Shaping a nanobody against catechol 2,3-dioxygenase

The binder covers a patch of exposed strands and neighbouring loops on catechol 2,3-dioxygenase from Streptosporangiaceae. This surface offers hydrophobic side chains to rest against and backbone groups free to form hydrogen bonds.

The target sequence is: MQAFLLLCDSAQPDLATGKIHMLGAGWSVTGPAVPPMTIAVFLRLSWSEASSPHEFSLDLVDDDGKPVTALSQEGDRPIQFSGNIGLDNAAQAAADENLRKIGLQSSFTVNVPPPPLNPGCHYKWAFTVDGEELSSIPFSIRPLPED

The starting nanobody is: EVQLLESGGGLVQAGDSLRLSCAASGRTLSTYGVGWFRQAPGKEREFVAAIRSDGIFSYYADSVKGRFTISRDNAKNTVYLQMNSLKPEDTAIYYCAASRYIPLDSRKIPESYDYWGQGTQVTVSS

Modelled complex:
């Protein structure tokens, strides 16, 4: 299984085609005032991988691998998104020979309000499947201007 | 427009299984993602599970992970919620809802869904 992550200023799925429209994609430095951001995740799965259940998470972490937290109704919570990957039985039965040979490609986006990140610091979004980090994308926050 | 009808609810004992169905009419579900929500008396409607229109991505609330399975059968224009190892805490009215896209960041938000069923009661006795 392969994953590729992009940081975007914004992104939206095209409901008619399933493709992603991305604006301001491919940055690695932002701030010092942290804007909202979008993470686009692109997956390539072999047929055997797509036919099995998998769990994923997308986590915002600092340089030490420590989760970045944000205040929620339930207290401070790690900034994390999670879900499952895998075709159900009906989709597997309906798959054509091309899917069996070349596998599947799929994608999703996550819109994040401005996370509480510190100027001059480094962070990454880490994408984990079945407990193993499959891909990550590091970025940094510009330091505050000097006097 | 999509019209949704839930079925398969009922009264069961703790540890039992039930399968809920969300059948669509008016339009096909093949281009829609489907979510299940539940509402216990005196509580807010809460997210249970969702499956994207492509059938590749699905999401579960922590309280049901490992016990419930969402699936879809586009040929029957139906989405299922298989509920295993039921607990009294699972007692609620279960609603299915549809949207053309279920963003990971807003999957738990009922206002992100365009169409709703009328609900089916699930009661789990101890």
């Amino acid at each position: 299984m392969q994953a590729f992550l992009l940081l975007c200023d914004s992104a939206q799925p095209d409901l008619a085609t399933g493709k992603i429209h991305m604006l301001g994609a491919g940055w690695s430095v932002t701030g010092p005032a942290v804007p909202p951001m979008t993470i686009a995740v692109f997956l390539r799965l072999s047929w055997s991988e797509a036919s099995s259940p998998h769990e994923f998470s997308l986590d915002l972490v600092d340089d030490d691998g420590k989760p970045v937290t944000a205040l929620s109704q339930e207290g401070d919570r790690p900034i994390q998104f999670s879900g499952n990957i895998g075709l159900d039985n009906a989709a597997q039965a309906a798959a054509d020979e091309n899917l069996r040979k070349i596998g599947l490609q799929s994608s999703f986006t996550v819109n994040v309000p401005p996370p509480p990140l510190n100027p001059g610091c480094h962070y990454k979004w880490a994408f984990t499947v079945d407990g193993e980090e499959l891909s990550s994308i590091p970025f940094s926050i510009r330091p505050l201007p000097e006097d | 427009e999509v019209q949704l009808l839930e079925s398969g609810g009922g009264l069961v004992q703790a540890g039992d299984s039930l399968r809920l169905s969300c059948a669509a009419s008016g339009r096909t579900l093949s281009t829609y993602g489907v979510g299940w929500f539940r509402q216990a008396p005196g509580k807010e409607r809460e997210f249970v599970a969702a499956i994207r229109s492509d059938g590749i991505f699905s999401y579960y609330a922590d309280s049901v992970k490992g016990r419930f399975t969402i699936s879809r059968d586009n040929a029957k224009n139906t989405v299922y919620l298989q509920m295993n190892s039921l607990k009294p805490e699972d007692t609620a009215i279960y609603y299915c809802a549809a949207s053309r896209y279920i963003p990971l960041d807003s999957r738990k938000i009922p206002e992100s869904y365009d169409y709703w069923g009328q609900g089916t009661q699930v009661t789990v006795s101890s």

Numbering is sequential along each chain, rather than following an antibody scheme. Every structure here is computed, and every effect comes from comparing modelled interfaces, with nothing measured.

At the start, the binder's CDR2 loop pairs its backbone with target N84 and G86 and sets F57 among target L43, F56, I85, S106 and F108. Its CDR3 loop reaches target P13, L15, F81, V110 and N111. All mutations are in the binder, and each mutant is built from, and compared with, the best design so far.

The R52->N + I56->W + R100->F mutant is predicted to underperform the starting design by a wide margin. Binder R52 had hydrogen-bonded to target S106 and the S107 backbone, I56 lay against target L87 and L104, and R100 against target L15. Asparagine may be too short, or tryptophan too bulky, but the mutant has no reliable placement from which to judge.

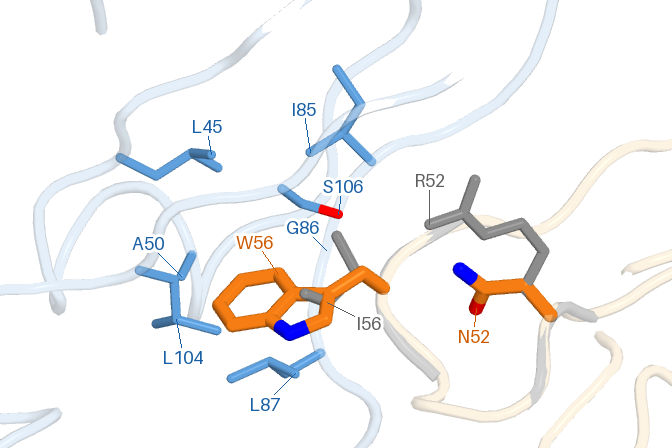
I56->W and R52->N, overlaid on the earlier pose near target L87, L104 and S106, with old side chains gray, new ones orange and target residues blue. Only one of the repeated predictions is pictured each time, with dashes for its possible hydrogen bonds; the description keeps to bonds found in a majority of the models.

For I56->L + L104->Y, the computed verdict is stabilizing for binding. In CDR2, L56 keeps its backbone bond to target G86 and adds contact with target I85. In CDR3, Y104 leaves target F56 and F108 but hydrogen-bonds to the target S82 backbone. Either could outweigh the loss of binder D54's bond to target S106. Both mutations are carried forward.

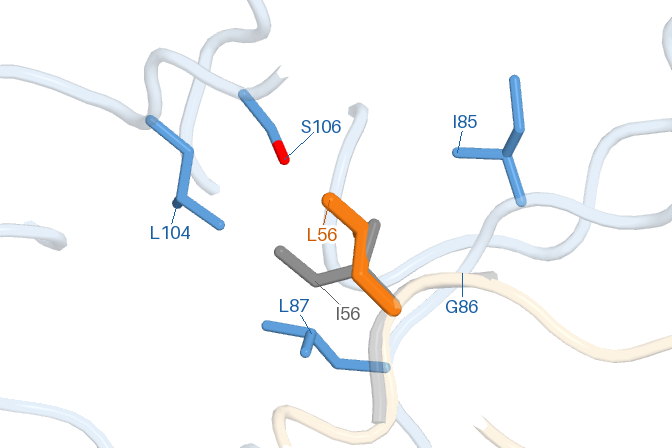
I56->L beside target I85, G86, L87 and L104.

In the model, F57->V + Y59->L + D105->N hurts binding badly. Of the target's L43, F56, I85 and F108, binder V57 reaches only F56, and L59 loses the tyrosine's contact with that ring. Binder N105 gains a bond to the target N111 backbone, so the lost aromatic packing is the likelier cause.

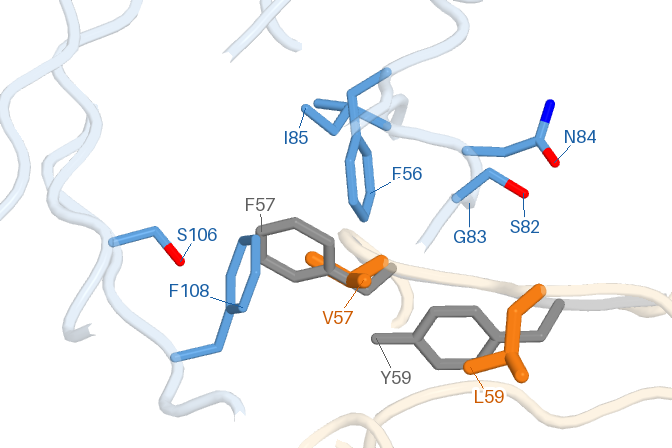
F57->V and Y59->L near target F56, I85 and F108.

Against the target, Y101->N + Y104->L makes for an essentially unchanged binder in prediction. In CDR3, N101 touches target P13 and L15 as tyrosine did. Binder L104 gives up the bond to target S82 and regains target F56 and F108, apparently an even trade. Neither mutation is kept.

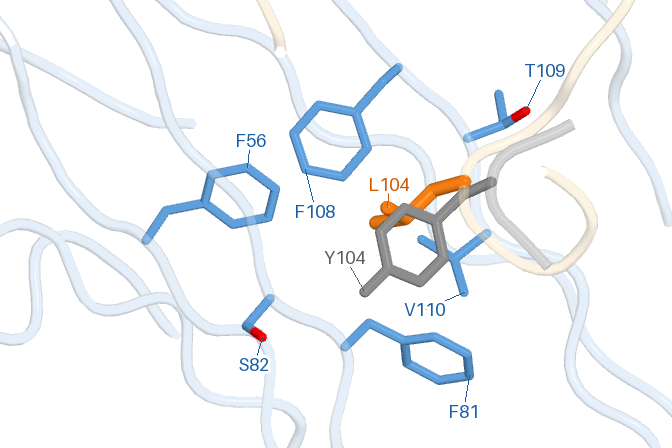
Y104->L among target F56, F81, S82 and F108.

The predicted binding of G55->A + Y104->V + D105->T parallels the best design so far. Binder A55, like glycine, only grazes the target loop around G86. Binder V104 loses the bond to target S82, but binder R107 picks one up there and T105 bonds to the target N111 backbone, perhaps compensating. These mutations are also set aside.

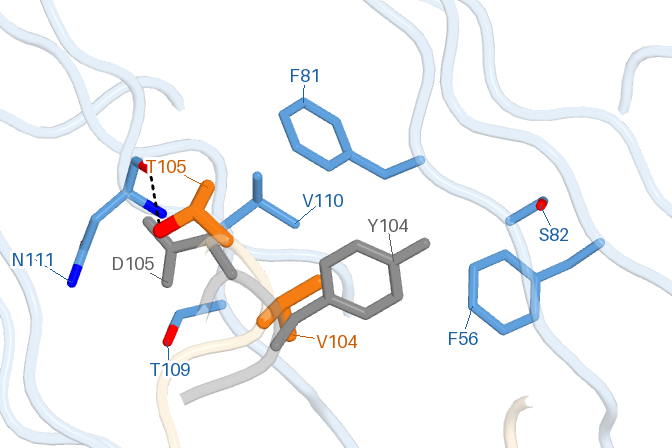
Y104->V and D105->T near target F81, S82, V110 and N111.

Y101->P + Y104->P + D105->E is computed to stabilize binding. Binder P101 adds contact with target G18, while P104 trades the tyrosine's contacts for target F108. Binder E105 lies along target F81 and V110 and hydrogen-bonds to both the backbone and side chain of target N111. Glutamate's extra reach may help, as may the prolines' stiffening of CDR3. All three are carried forward.

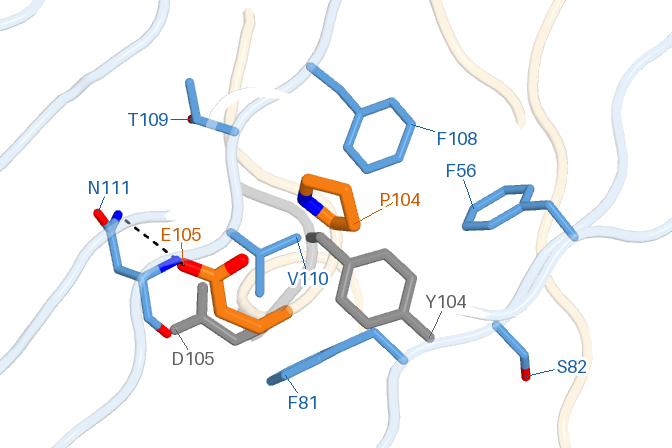
D105->E and Y104->P beside target F81, F108, V110 and N111.

Modelling G55->A + L56->E + R100->Y shows it hurting binding severely. No dependable pose emerges. Binder L56 had rested on target I85 and L87, a greasy spot that should suit a carboxylate poorly. A55 was tolerated earlier, but binder Y100, replacing an arginine that touched target L15, could share the blame.

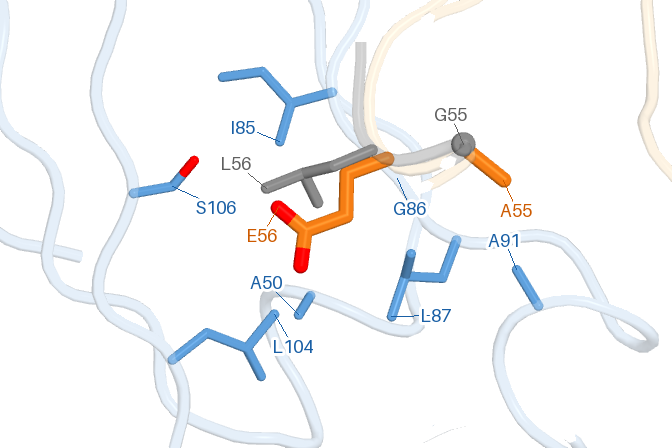
L56->E and G55->A, overlaid on the earlier pose near target I85, G86 and L87.

P101->G + P104->I + E105->D makes for a binder predicted to be about as good as the best design so far, which stays. Binder G101 hardly reaches target P13 and L15, and D105 holds the backbone of target N111 but loses its side chain. Binder I104 spreads over target F56, F81, F108 and V110, which may offset those losses.

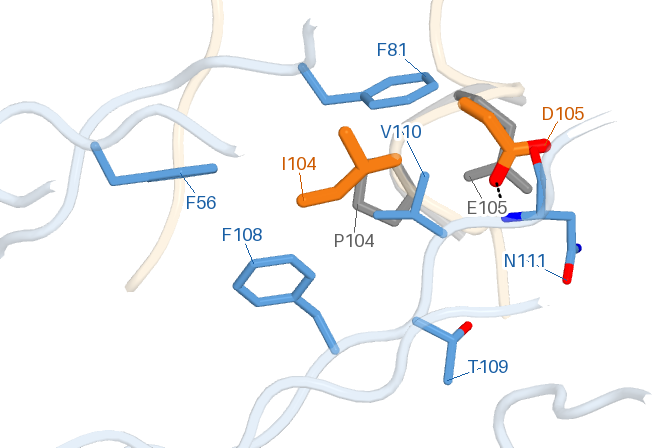
E105->D and P104->I near target F81, F108, V110 and N111.

The D54->A + G55->S mutant is expected to fall far short of the best design so far. Both original CDR2 residues only brush the target near L87, so their contacts do not explain this. The mutant cannot be placed with confidence; possibly the pair helps shape the CDR2 turn.

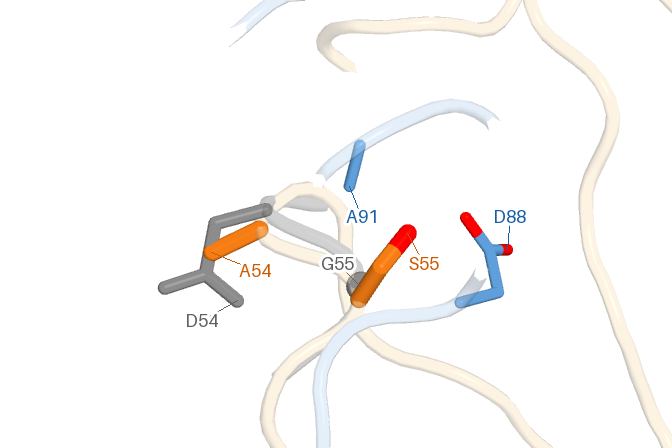
G55->S and D54->A near target D88 and A91.

For F57->R + S58->H + P103->L, the predicted effect is strongly destabilizing. Binder S58 had paired with the target N84 backbone, and P103 touched target P13. The new pose is too uncertain to read, but putting charged R57 where phenylalanine met the target's hydrophobic cluster is a plausible cost.

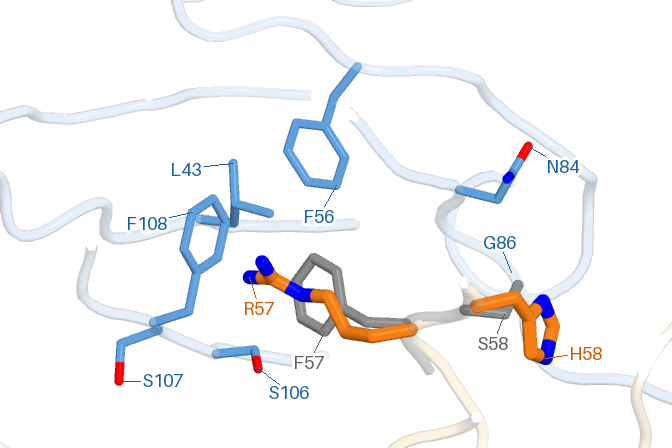
F57->R and S58->H, overlaid on the earlier pose near target L43, F56, N84 and F108.

S58->G + E105->M, when modelled, does heavy harm to binding. Binder G58 still pairs with target N84, though glycine may loosen the strand. Binder M105 touches target V110 and N111 but leaves target F81 and loses the glutamate's hydrogen bonds, suggesting that length alone is not enough here.

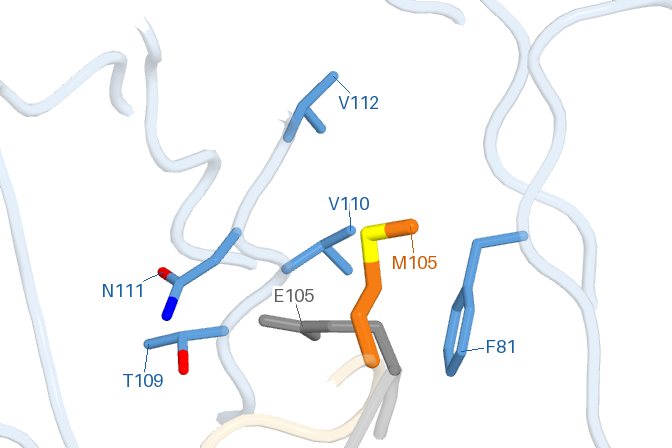
E105->M beside target F81, V110 and N111.

Against the target, S58->T + P101->V + R107->A makes for a better predicted binder. Binder T58 adds hydrogen bonding with target N84, and its branched side chain may favor the strand shape. Binder V101 touches only target P13, and position 107 has no lasting contact before or after. Binder P104 now reaches target F56. All three are carried forward, with the credit undivided.

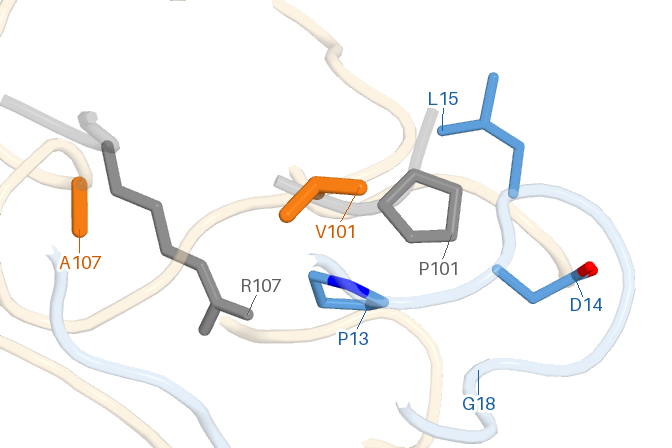
P101->V and R107->A, with target P13, D14, L15 and G18.

G55->N + V101->Y + P104->W greatly underperforms the best design so far in prediction. Binder N55 merely skims the target, Y101 regains target L15, and W104 reaches target F81, S82 and G83. However, binder Y59 loses target F56 and G83, and E105 loses target V110. The large indole may gain its contacts by displacing its neighbours.

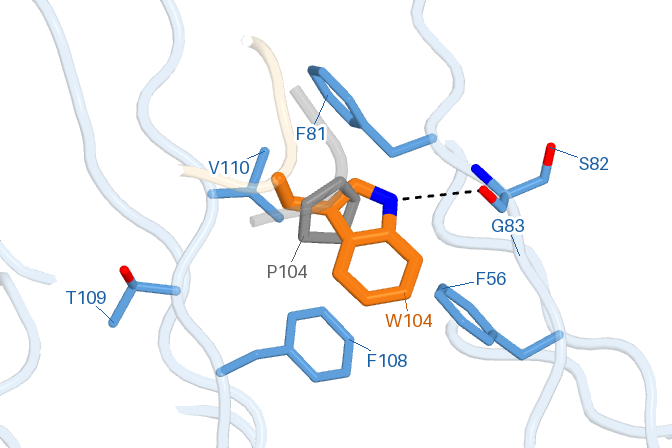
P104->W against target F56, F81, S82, G83 and F108.

The computed verdict on T58->E + E105->Y is sharply destabilizing. Binder E58 keeps only the backbone pairing with target N84. Binder Y105 rests on target F81 and P113 and abandons target N111, while framework R72 loses its bond to target D88. Lost hydrogen bonds in several places may explain the drop.

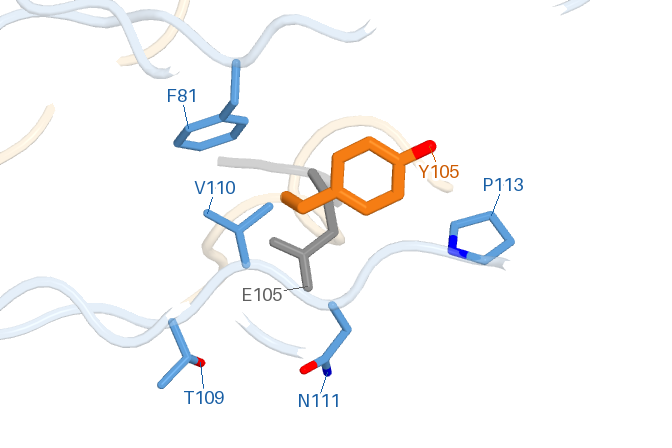
E105->Y near target F81, N111 and P113.

F57->H + T58->L + R100->V is predicted to hurt binding greatly. Binder H57 bonds to target S106 and touches F108, but leaves target L43, F56 and I85. Binder L58 still pairs with target N84, and V100 still meets target L15. A small polar ring seems a poor substitute for phenylalanine in this cluster.

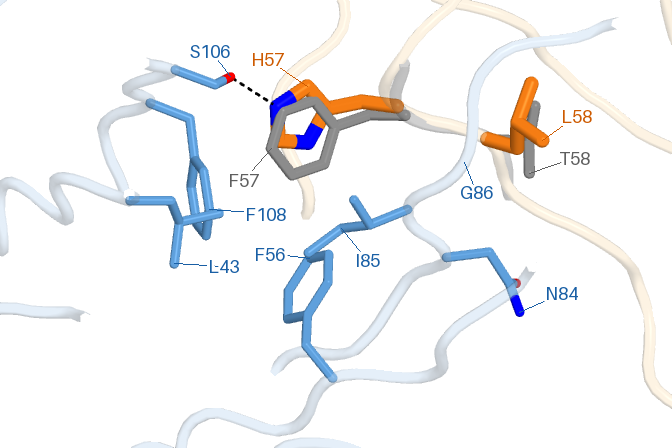
F57->H and T58->L near target F56, N84, S106 and F108.

F57->W + R100->N makes for a worse binder in the model. Binder W57 keeps the phenylalanine's contacts and adds a bond to target S106, and N100 stays on target L15. Binder E105 loses its bond to the target N111 side chain, but the contacts otherwise do little to explain the decline.

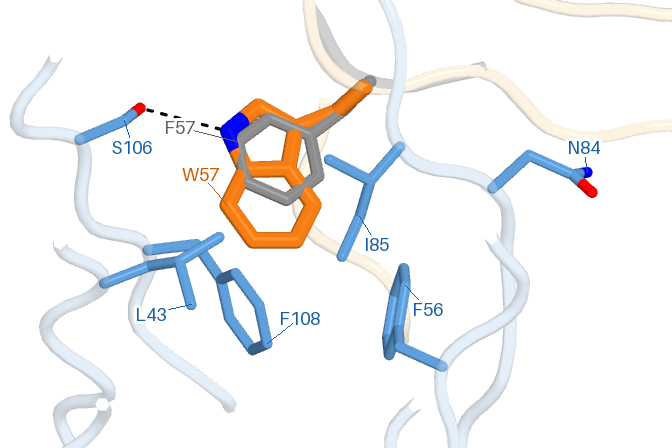
F57->W among target L43, F56, I85, S106 and F108.

The T58->S + Y59->T mutant is predicted to underperform the best design so far. Binder S58 gives up the added bonding to target N84. Binder T59 only grazes the target strand around G83 and, along with P104, loses target F56, which suggests that the tyrosine helps cover this ring.

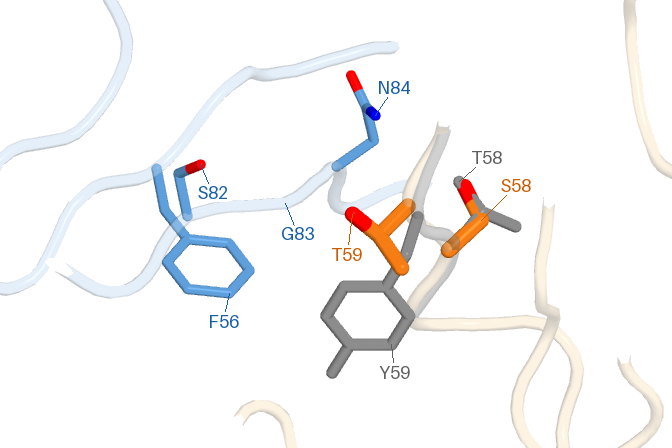
Y59->T and T58->S beside target F56, S82, G83 and N84.

The best design overall carries I56->L + S58->T + Y101->V + L104->P + D105->E + R107->A. It has a confidently modelled interface and is predicted to bind far better than the starting design.

Its sequence is: EVQLLESGGGLVQAGDSLRLSCAASGRTLSTYGVGWFRQAPGKEREFVAAIRSDGLFTYYADSVKGRFTISRDNAKNTVYLQMNSLKPEDTAIYYCAASRVIPPESAKIPESYDYWGQGTQVTVSS

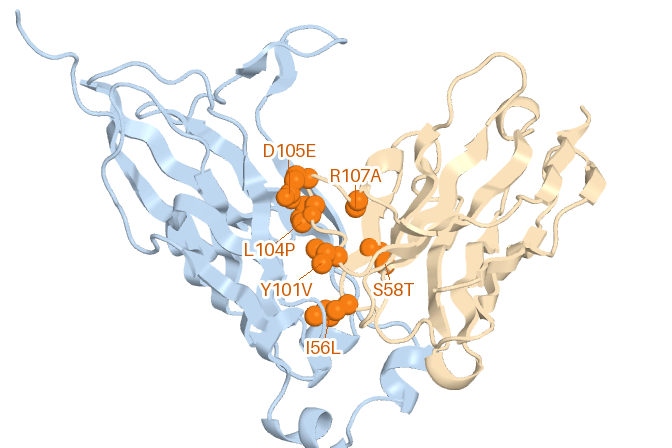
The final complex, with the target pale blue, the binder pale orange and side chains that differ from the start as orange spheres.

The predictions favor a binder that covers the target's hydrophobic cluster and hydrogen-bonds around it, though mutations always came in groups, so single-position preferences are inferences. In CDR2, they favor phenylalanine at 57 against target L43, F56, I85 and F108, with leucine at 56 and tyrosine at 59. Threonine at 58 suits pairing with target N84, and R52 supplies bonds to target S106 and S107. In CDR3, they favor glutamate at 105, reaching target N111. Binder position 101 accepts varied side chains, and 104 accepts proline, aliphatic residues or tyrosine.

The predictions argue against charge at binder 56 or 57, smaller residues at 57 or 59, tryptophan at 56, 57 or 104, and methionine or tyrosine at 105. They also counsel caution with binder D54 and R100, since every mutant replacing either is predicted to bind worse.